# Antibody Fv interface edits against a Variovorax DUF1508 protein

The target was a DUF1508 domain-containing protein from Variovorax.

Target sequence: MKFVVIPELRGRWIWELKDDDGRTLSRSTMSYGDREQALKVIQAMRRAVLKAPIIDPLGGLCEDPAAPGTGLAKPSANNKK

Starting Fv, with heavy (H:) and light (L:) chains each numbered sequentially: VH: QVQLVQSGAEVKKPGSSVKVSCKASGGIISDLLVSWVRQAPGQGLEWMGWILPVAGKTNYAQKFQGRVIITADESSNTAYMELNSLKSEDTAVYYCAKGPEVVVVDVDGNEYDNKDIWGQGTMVTVSS VL: DIVLTQTPLSLPVSLGDQASISCRSSQSLVSESGNNYLHWYLQKPGQSPKLLIYKASNRASGVPDRFSGSGSGTDFTLKISRVEAEDLGVYFCSQSFDMPALTFGAGTKLELK

Modelled complex:
């Protein structure tokens, strides 16, 4: 997988994350004022992504996707089993 | 250490087409932003376009829009520039080049260095 | 489009001289982060162009420290502190601020008197 920084008009830059087949997995939602700004965002994501929690639409933490149909742990789920 | 090696000189008639090749070694052509630049005898440098194959993106100078086609072939690790409807004023040396800007970063954070790489140039002569 | 104007077009020197080459842009080349997208190339006779200076003031790998770049916005200068025989050739400025429209200056020929 690779990040690609892509020039746009008026000195703007975007980024895309490509898989090994060339498919776009993710892209910047905004353009950046130069290439270095886009690179800084990429480096910040690389440092942070492994630690980022996965959160459901209601703000709850998503459990390991390998779990076989057990309910999600809820914030009040200390008595849950 | 990326190197760019171009195809040999060509002599063409007006109205014909030329396709110049640019083979990368020591790197993967798909990871390079490859520009094409030409230089008429005794003249300056004129940018024609670029390709970034990993992004599936090409861009052409307005002057050449509709006459130039820039492509890349991953299996041969080669970029191509085809110029159609040749005129005598298209007589020039044609260069492929990778500039110093980093455009690909792998997930481990490796980048290309700030060194430019130019092909050796391909003389295209258009005469009747 | 961005126009780059180089002066002088021809610069006769003796070996050991200082040399100074100007590049003026019709538009500012400075980004929001303060980077100047102006580059300098040397083309020796019979060779491809080679990068000397990128982003106004940064020497490319392997470029001797007698080459220096300065300037910001619209006015840029390349200086050679002590010209050597290997420095002779044509110097081009280039901009990459507004891609895809790369632009080159007309060139400055550095030649012996």
């Amino acid at each position: 997988m690779k990040f690609v920084v892509i020039p746009e008009l008026r000195g703007r830059w975007i980024w895309e994350l490509k898989d090994d087949d060339g498919r776009t997995l993710s892209r910047s939602t905004m353009s950046y004022g130069d290439r270095e700004q886009a690179l800084k965002v990429i480096q910040a994501m690389r440092r942070a992504v492994l630690k980022a929690p996965i959160i459901d639409p209601l703000g709850g933490l998503c459990e390991d996707p390998a779990a076989p149909g057990t309910g999600l742990a809820k914030p009040s789920a200390n008595n849950k089993k | 250490q990326v190197q760019l090696v171009q195809s040999g000189a060509e002599v063409k008639k007006p109205g014909s087409s030329v396709k110049v090749s640019c083979k990368a070694s020591g790197g993967i052509i798909s990871d390079l932003l490859v520009s094409w630049v030409r230089q008429a005898p005794g003249q300056g440098l004129e940018w024609m376009g670029w390709i970034l194959p990993v992004a599936g993106k090409t861009n052409y100078a307005q002057k050449f829009q509709g006459r130039v086609i820039i492509t890349a072939d991953e299996s041969s690790n080669t970029a191509y520039m085809e110029l159609n409807s040749l005129k005598s004023e298209d007589t020039a040396v044609y260069y492929c080049a990778k500039g110093p800007e980093v455009v690909v970063v792998d997930v481990d954070g490796n980048e290309y260095d700030n060194k430019d790489i130019w092909g050796q140039g391909t003389m295209v002569t258009v005469s009747s | 489009d961005i126009v780059l104007t180089q002066t002088p077009l021809s610069l006769p020197v003796s070996l050991g001289d200082q040399a100074s080459i100007s590049c003026r842009s019709s538009q500012s080349l400075v980004s929001e982060s303060g980077n100047n997208y102006l580059h300098w190339y040397l083309q020796k006779p019979g060779q491809s162009p080679k990068l000397l200076i990128y982003k106004a003031s940064n020497r490319a790998s392997g470029v001797p420290d007698r080459f220096s770049g300065s300037g910001s916005g619209t006015d840029f200068t390349l200086k050679i502190s002590r010209v050597e025989a290997e420095d002779l050739g044509v110097y081009f400025c280039s901009q990459s601020f507004d891609m895809p429209a790369l632009t080159f200056g007309a060139g400055t020929k550095l030649e012996l008197k």

All structures and binding effects described here were predicted rather than measured, and experiments might show otherwise.

## The CDR3 loops and CDR-H2

Trial 1 introduced L:D98Y in CDR-L3, where the aspartate hydrogen-bonded to the backbone of target R10. Predicted affinity was essentially unchanged, and the starting design remained the current lead. The tyrosine packed against R10 instead, apparently an even trade.

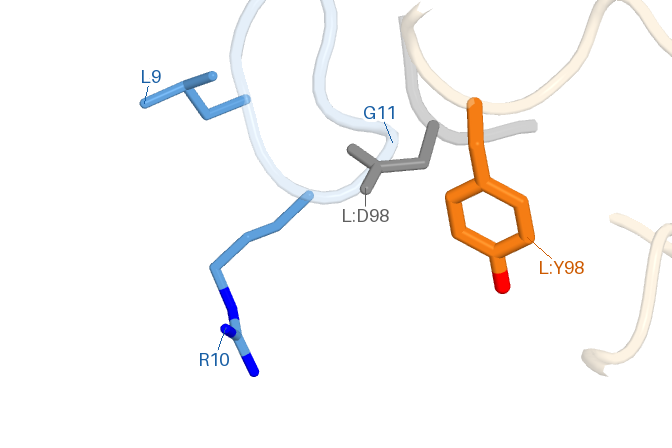
L:D98Y, with the old side chain in gray, the new one in orange and target L9, R10 and G11 in blue. Each close-up shows one of several predicted models, with close polar atoms joined by dashes; the text goes by what most predictions agree on, which may be fewer bonds.

In trial 2, H:V102W replaced a CDR-H3 valine whose backbone hydrogen-bonded to target R35. Predicted affinity held level, and the edit was dropped. The variant could not be placed reliably, so no structural explanation was available.

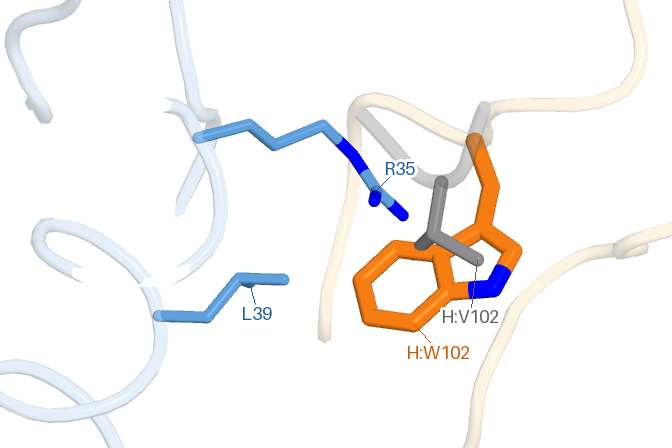
H:V102W beside target R35 and L39.

Trial 3 tested L:M99P at a CDR-L3 methionine resting on target P7 and W13. The modelled interface neither improved nor deteriorated, and methionine was retained. Proline made no persistent target contact, suggesting that this packing was dispensable or offset by a new contact between L:D98 and target R10.

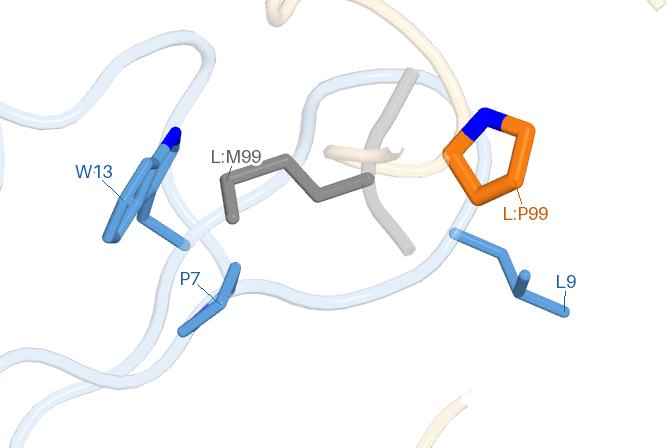
L:M99P with target P7, L9 and W13.

Trial 4 made H:A55M in CDR-H2, where alanine lay against target I6. Predicted affinity decreased, and the edit was discarded. The longer side chain may have lacked room beside the target strand, but its placement was too uncertain to tell.

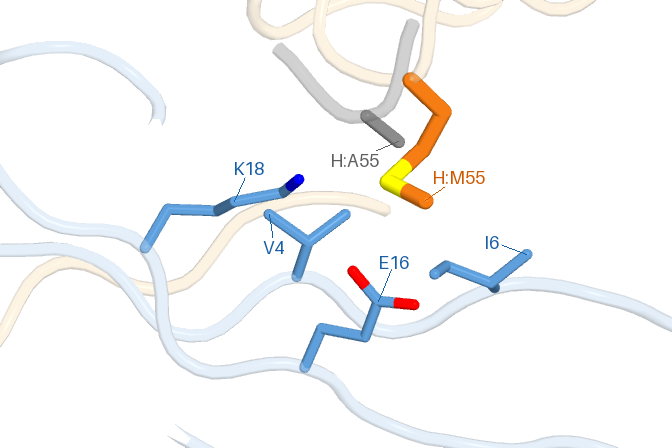
H:A55M near target V4, I6, E16 and K18.

In trial 5, L:P100M replaced a CDR-L3 proline that only grazed target L9. The modelled interface improved, and this variant became the current lead. Methionine lay against target P7, E8 and L9, probably because its flexible chain reached surface that the proline ring could not. Heavy-chain contacts also shifted, with H:E111 engaging target R35 and L39 and H:K57 losing its hydrogen bond to target P7.

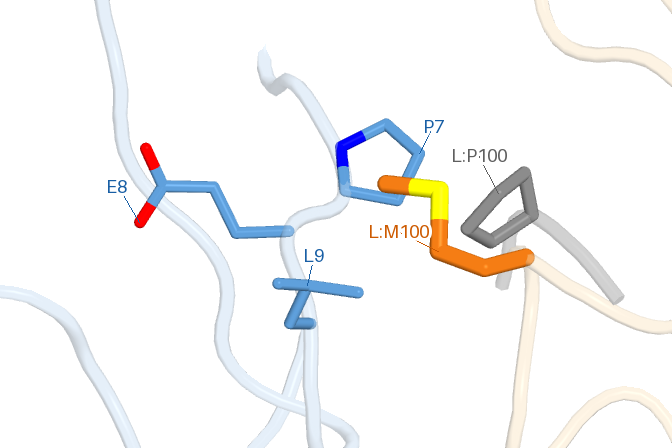
L:P100M alongside target P7, E8 and L9.

## CDR-L1 and the interface margins

Trial 6 placed L:S33D in CDR-L1, where serine hydrogen-bonded to target D34 through both backbone and side chain. Predicted affinity decreased relative to the current lead, so serine stayed. Aspartate kept the backbone bond but lost the other and brought a negative charge close to D34, making repulsion a likely cause.

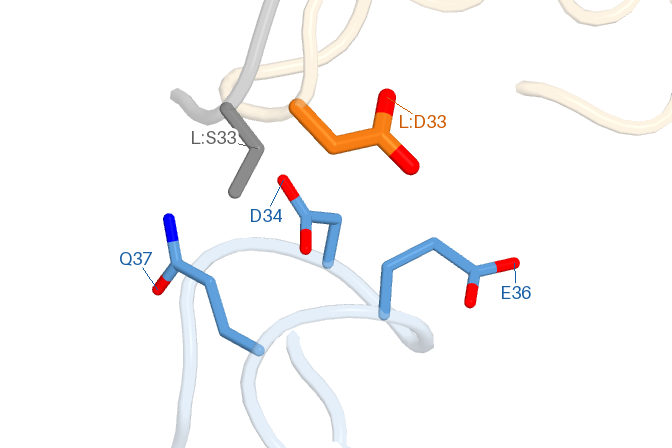
L:S33D with target D34, E36 and Q37.

Trial 7 combined H:A55P/E101R/D108M. The alanine had touched target I6, while the two CDR-H3 acids had brushed target R35 and R46, respectively. The modelled interface deteriorated, and the set was rejected. Proline still met I6, arginine remained marginally in contact with R35, and methionine found no stable partner. Removing acids near target arginines plausibly weakened electrostatic attraction, although no edit was tested alone.

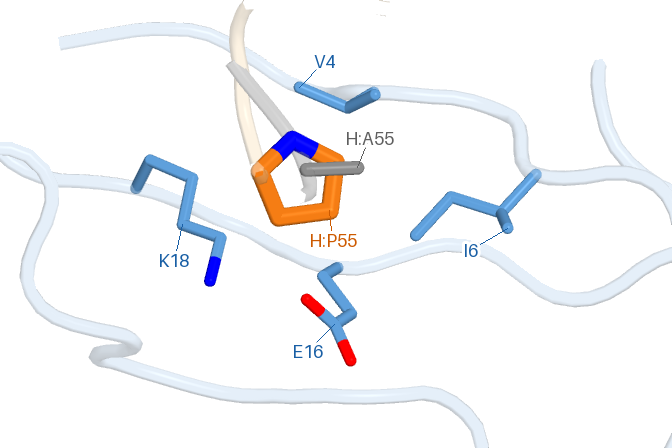
H:A55P near target V4, I6, E16 and K18.

In trial 8, L:F97L altered a CDR-L3 residue in glancing contact with target G11. Predicted affinity stayed about the same, and the edit was not adopted. Leucine was equally peripheral, suggesting that the aromatic ring contributed little to the interface.

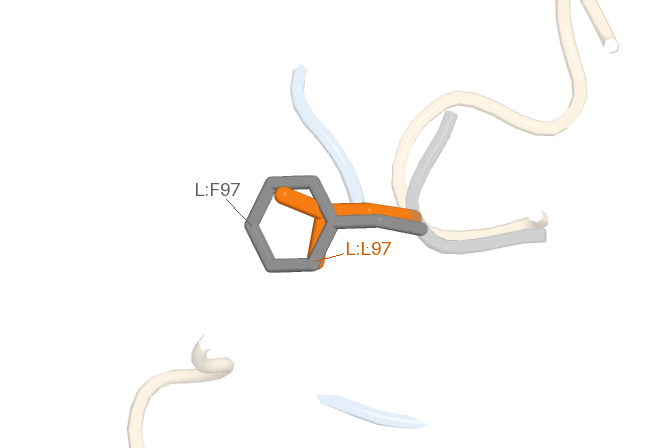
L:F97L, with no target residue near enough to be drawn.

## The CDR-H3 strand and its neighbors

Trial 9 introduced H:V54I/V103L/D106S. In CDR-H2, H:V54 had touched target V4. In CDR-H3, H:V103 had packed and paired backbones with target V5, and the H:D106 backbone had bonded to target R46. Predicted affinity increased, and all three edits entered the current lead. Isoleucine reached target K2 and K18 as well as V4, leucine added target W13 to its V5 contacts, and serine preserved the bond to R46. Slightly larger aliphatic side chains probably filled the surface better, but the individual contributions were not separated.

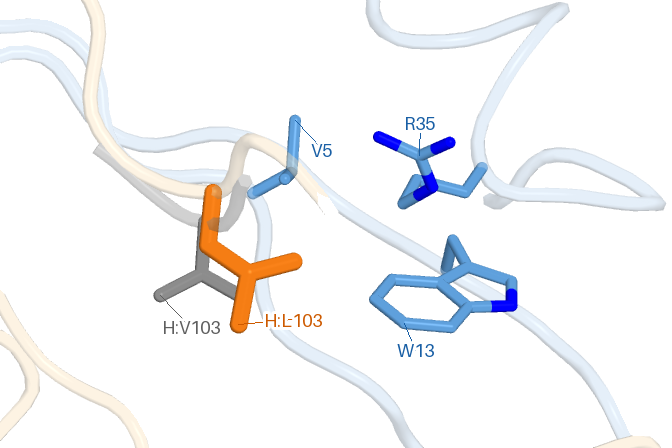
H:V103L among target V5, W13 and R35.

Trial 10 combined H:L103A/V104W with L:Y37G. The leucine had contacted target V5 and W13, and the valine target K2 and V4. The CDR-L1 tyrosine had rested on target D34 and E36, hydrogen-bonding to the latter. The modelled interface deteriorated, and none of the edits was kept. Alanine retained only the backbone pairing, tryptophan touched only V4, and glycine made no lasting contact. Lost side-chain packing was a plausible cause, though it could not be assigned to one position.

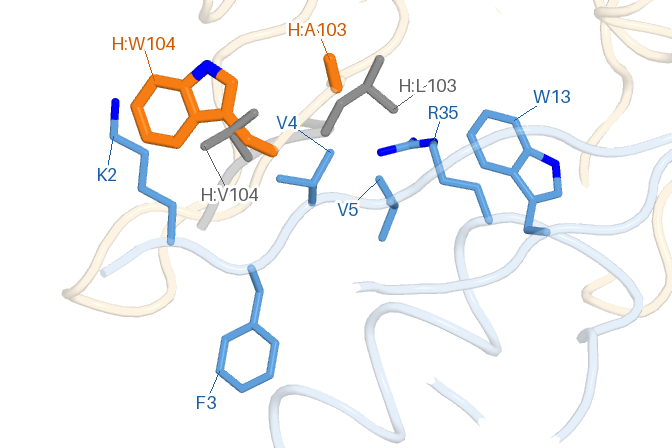
H:L103A/V104W with target K2 to V5, W13 and R35.

Trial 11 joined H:V104H to L:S31G/K55L. The valine had lain against target K2 and V4, and the CDR-L1 serine had hydrogen-bonded to target D34. The CDR-L2 lysine had formed a salt bridge with target E36, close to the like charge of target R35. Predicted affinity decreased sharply, leaving the current lead in place. Histidine touched only K2, glycine and leucine scarcely reached the target, and L:Y37 traded its bond to the E36 side chain for others nearby. Disruption of the polar network around D34 and E36 may have compounded the reduced strand packing.

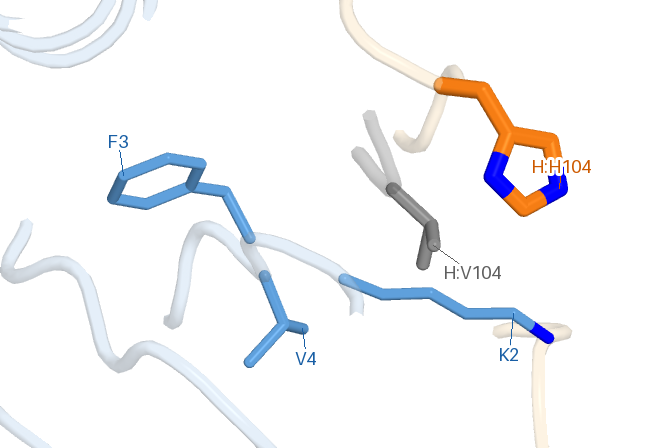
H:V104H beside target K2, F3 and V4.

Trial 12 tested H:L52H/A55P/V107E. The two CDR-H2 residues had touched target V4 and I6, respectively. H:V107 had packed against target M1 and F3 while its backbone bonded to M1 and target R46. The modelled interface deteriorated severely, and the variant was discarded. No dependable binding geometry emerged, so the cost of placing polar groups at hydrophobic contacts remained only a possible explanation.

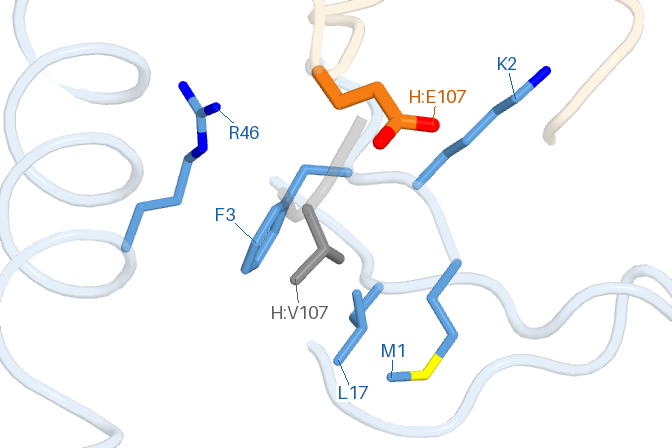
H:V107E, superimposed on the earlier design's pose, with target M1, K2, F3, L17 and R46.

## CDR-L1, CDR-H2 and CDR-H3

In trial 13, L:S33F replaced the serine that hydrogen-bonded to target D34. There was no appreciable change in predicted affinity, and serine was retained. Phenylalanine gave up the hydrogen bonds but spread over target G33, D34 and Q37. Packing apparently compensated, consistent with charge rather than size having been the difficulty with aspartate here.

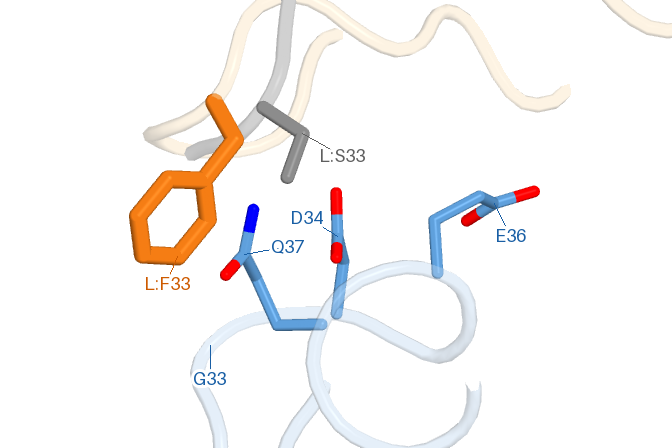
L:S33F with target G33, D34, E36 and Q37.

Trial 14 made H:L52F at the CDR-H2 leucine touching target V4. Predicted affinity increased, and the edit was carried into the current lead. Phenylalanine also packed against V4, while H:V104 lost its contact with that residue. The broader ring may have covered the valine better, but the contacts alone did not explain the gain.

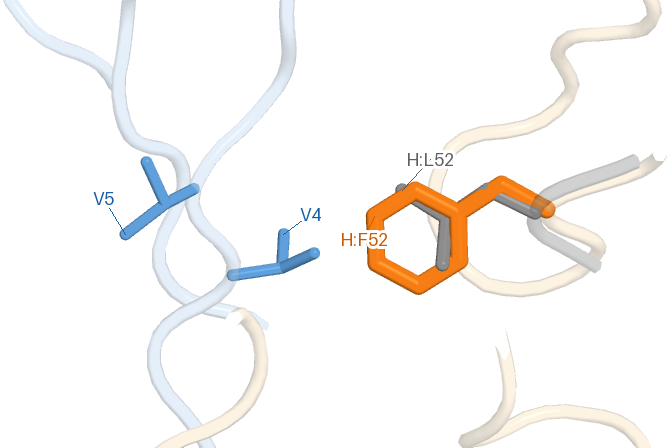
H:L52F next to target V4 and V5.

Trial 15 introduced H:F52M/V104L/V107I, at side chains that had touched target V4, K2, and M1 with F3, respectively. The modelled interface deteriorated markedly, and the edits were dropped. Methionine contacted target I6 instead of V4, whereas leucine and isoleucine kept their predecessors' partners. Loss of the ring or crowding along the paired strand might have contributed, although the modest contact changes did not account for so large an effect.

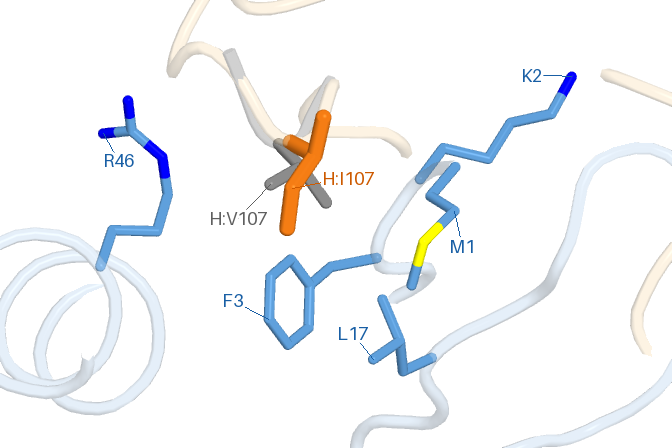
H:V107I among target M1, K2, F3, L17 and R46.

In trial 16, H:E111D shortened a CDR-H3 glutamate that by then had no consistent target contact. Predicted affinity was about the same, and the current lead stood. Aspartate only skimmed target R46, presumably too lightly to matter.

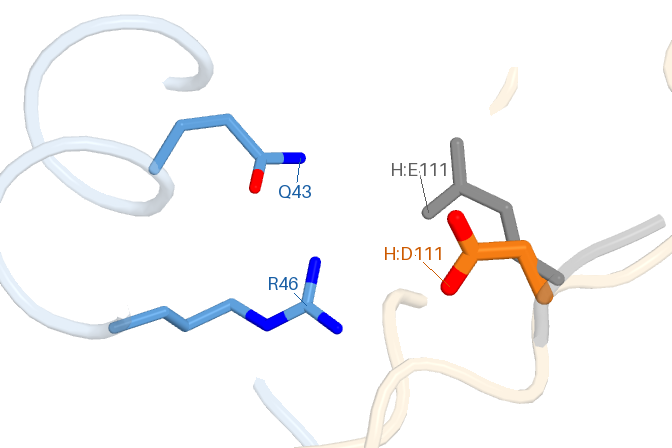
H:E111D near target Q43 and R46.

## The interface as a whole

The best design came from trial 14 and carried H:L52F/V54I/V103L/D106S with L:P100M. Its modelled interface improved greatly over that of the starting design, and its geometry was predicted with moderate confidence.

Final sequence: VH: QVQLVQSGAEVKKPGSSVKVSCKASGGIISDLLVSWVRQAPGQGLEWMGWIFPIAGKTNYAQKFQGRVIITADESSNTAYMELNSLKSEDTAVYYCAKGPEVLVVSVDGNEYDNKDIWGQGTMVTVSS VL: DIVLTQTPLSLPVSLGDQASISCRSSQSLVSESGNNYLHWYLQKPGQSPKLLIYKASNRASGVPDRFSGSGSGTDFTLKISRVEAEDLGVYFCSQSFDMMALTFGAGTKLELK

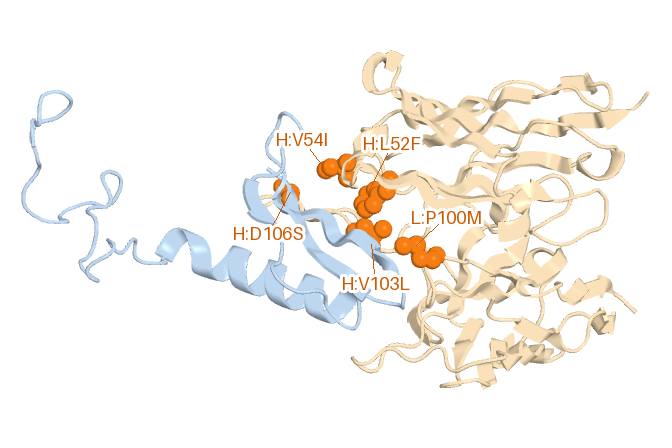
The final complex, with the target in pale blue, the binder in pale orange and side chains that differ from the start as orange spheres.

The predictions favored a CDR-H3 that paired backbones with the target's first strand, H:L103, H:V105 and H:V107 meeting target V5, F3 and M1, with further backbone bonds to target R46. Around this pairing they favored hydrophobic side chains: phenylalanine at H:52 on target V4, methionine at L:100 on target E8, and, within a jointly tested set, isoleucine at H:54 on target K2, V4 and K18 and leucine at H:103 on target W13. The polar side of the interface rested on the hydroxyls of L:S31, L:S33 and L:Y37 facing target D34 and E36, although L:33 tolerated phenylalanine, and on salt bridges from H:D31 and H:E101 to target K2 and R35.

The predictions disfavored an acid beside target D34 and methionine in place of the small H:A55. Combinations that replaced H:V104 or H:V107, stripped polar light-chain contacts or removed acids near target R35 and R46 generally fared poorly, though the favored set included H:D106S. These patterns argued for keeping the two valines and the polar network, without proving any single residue essential.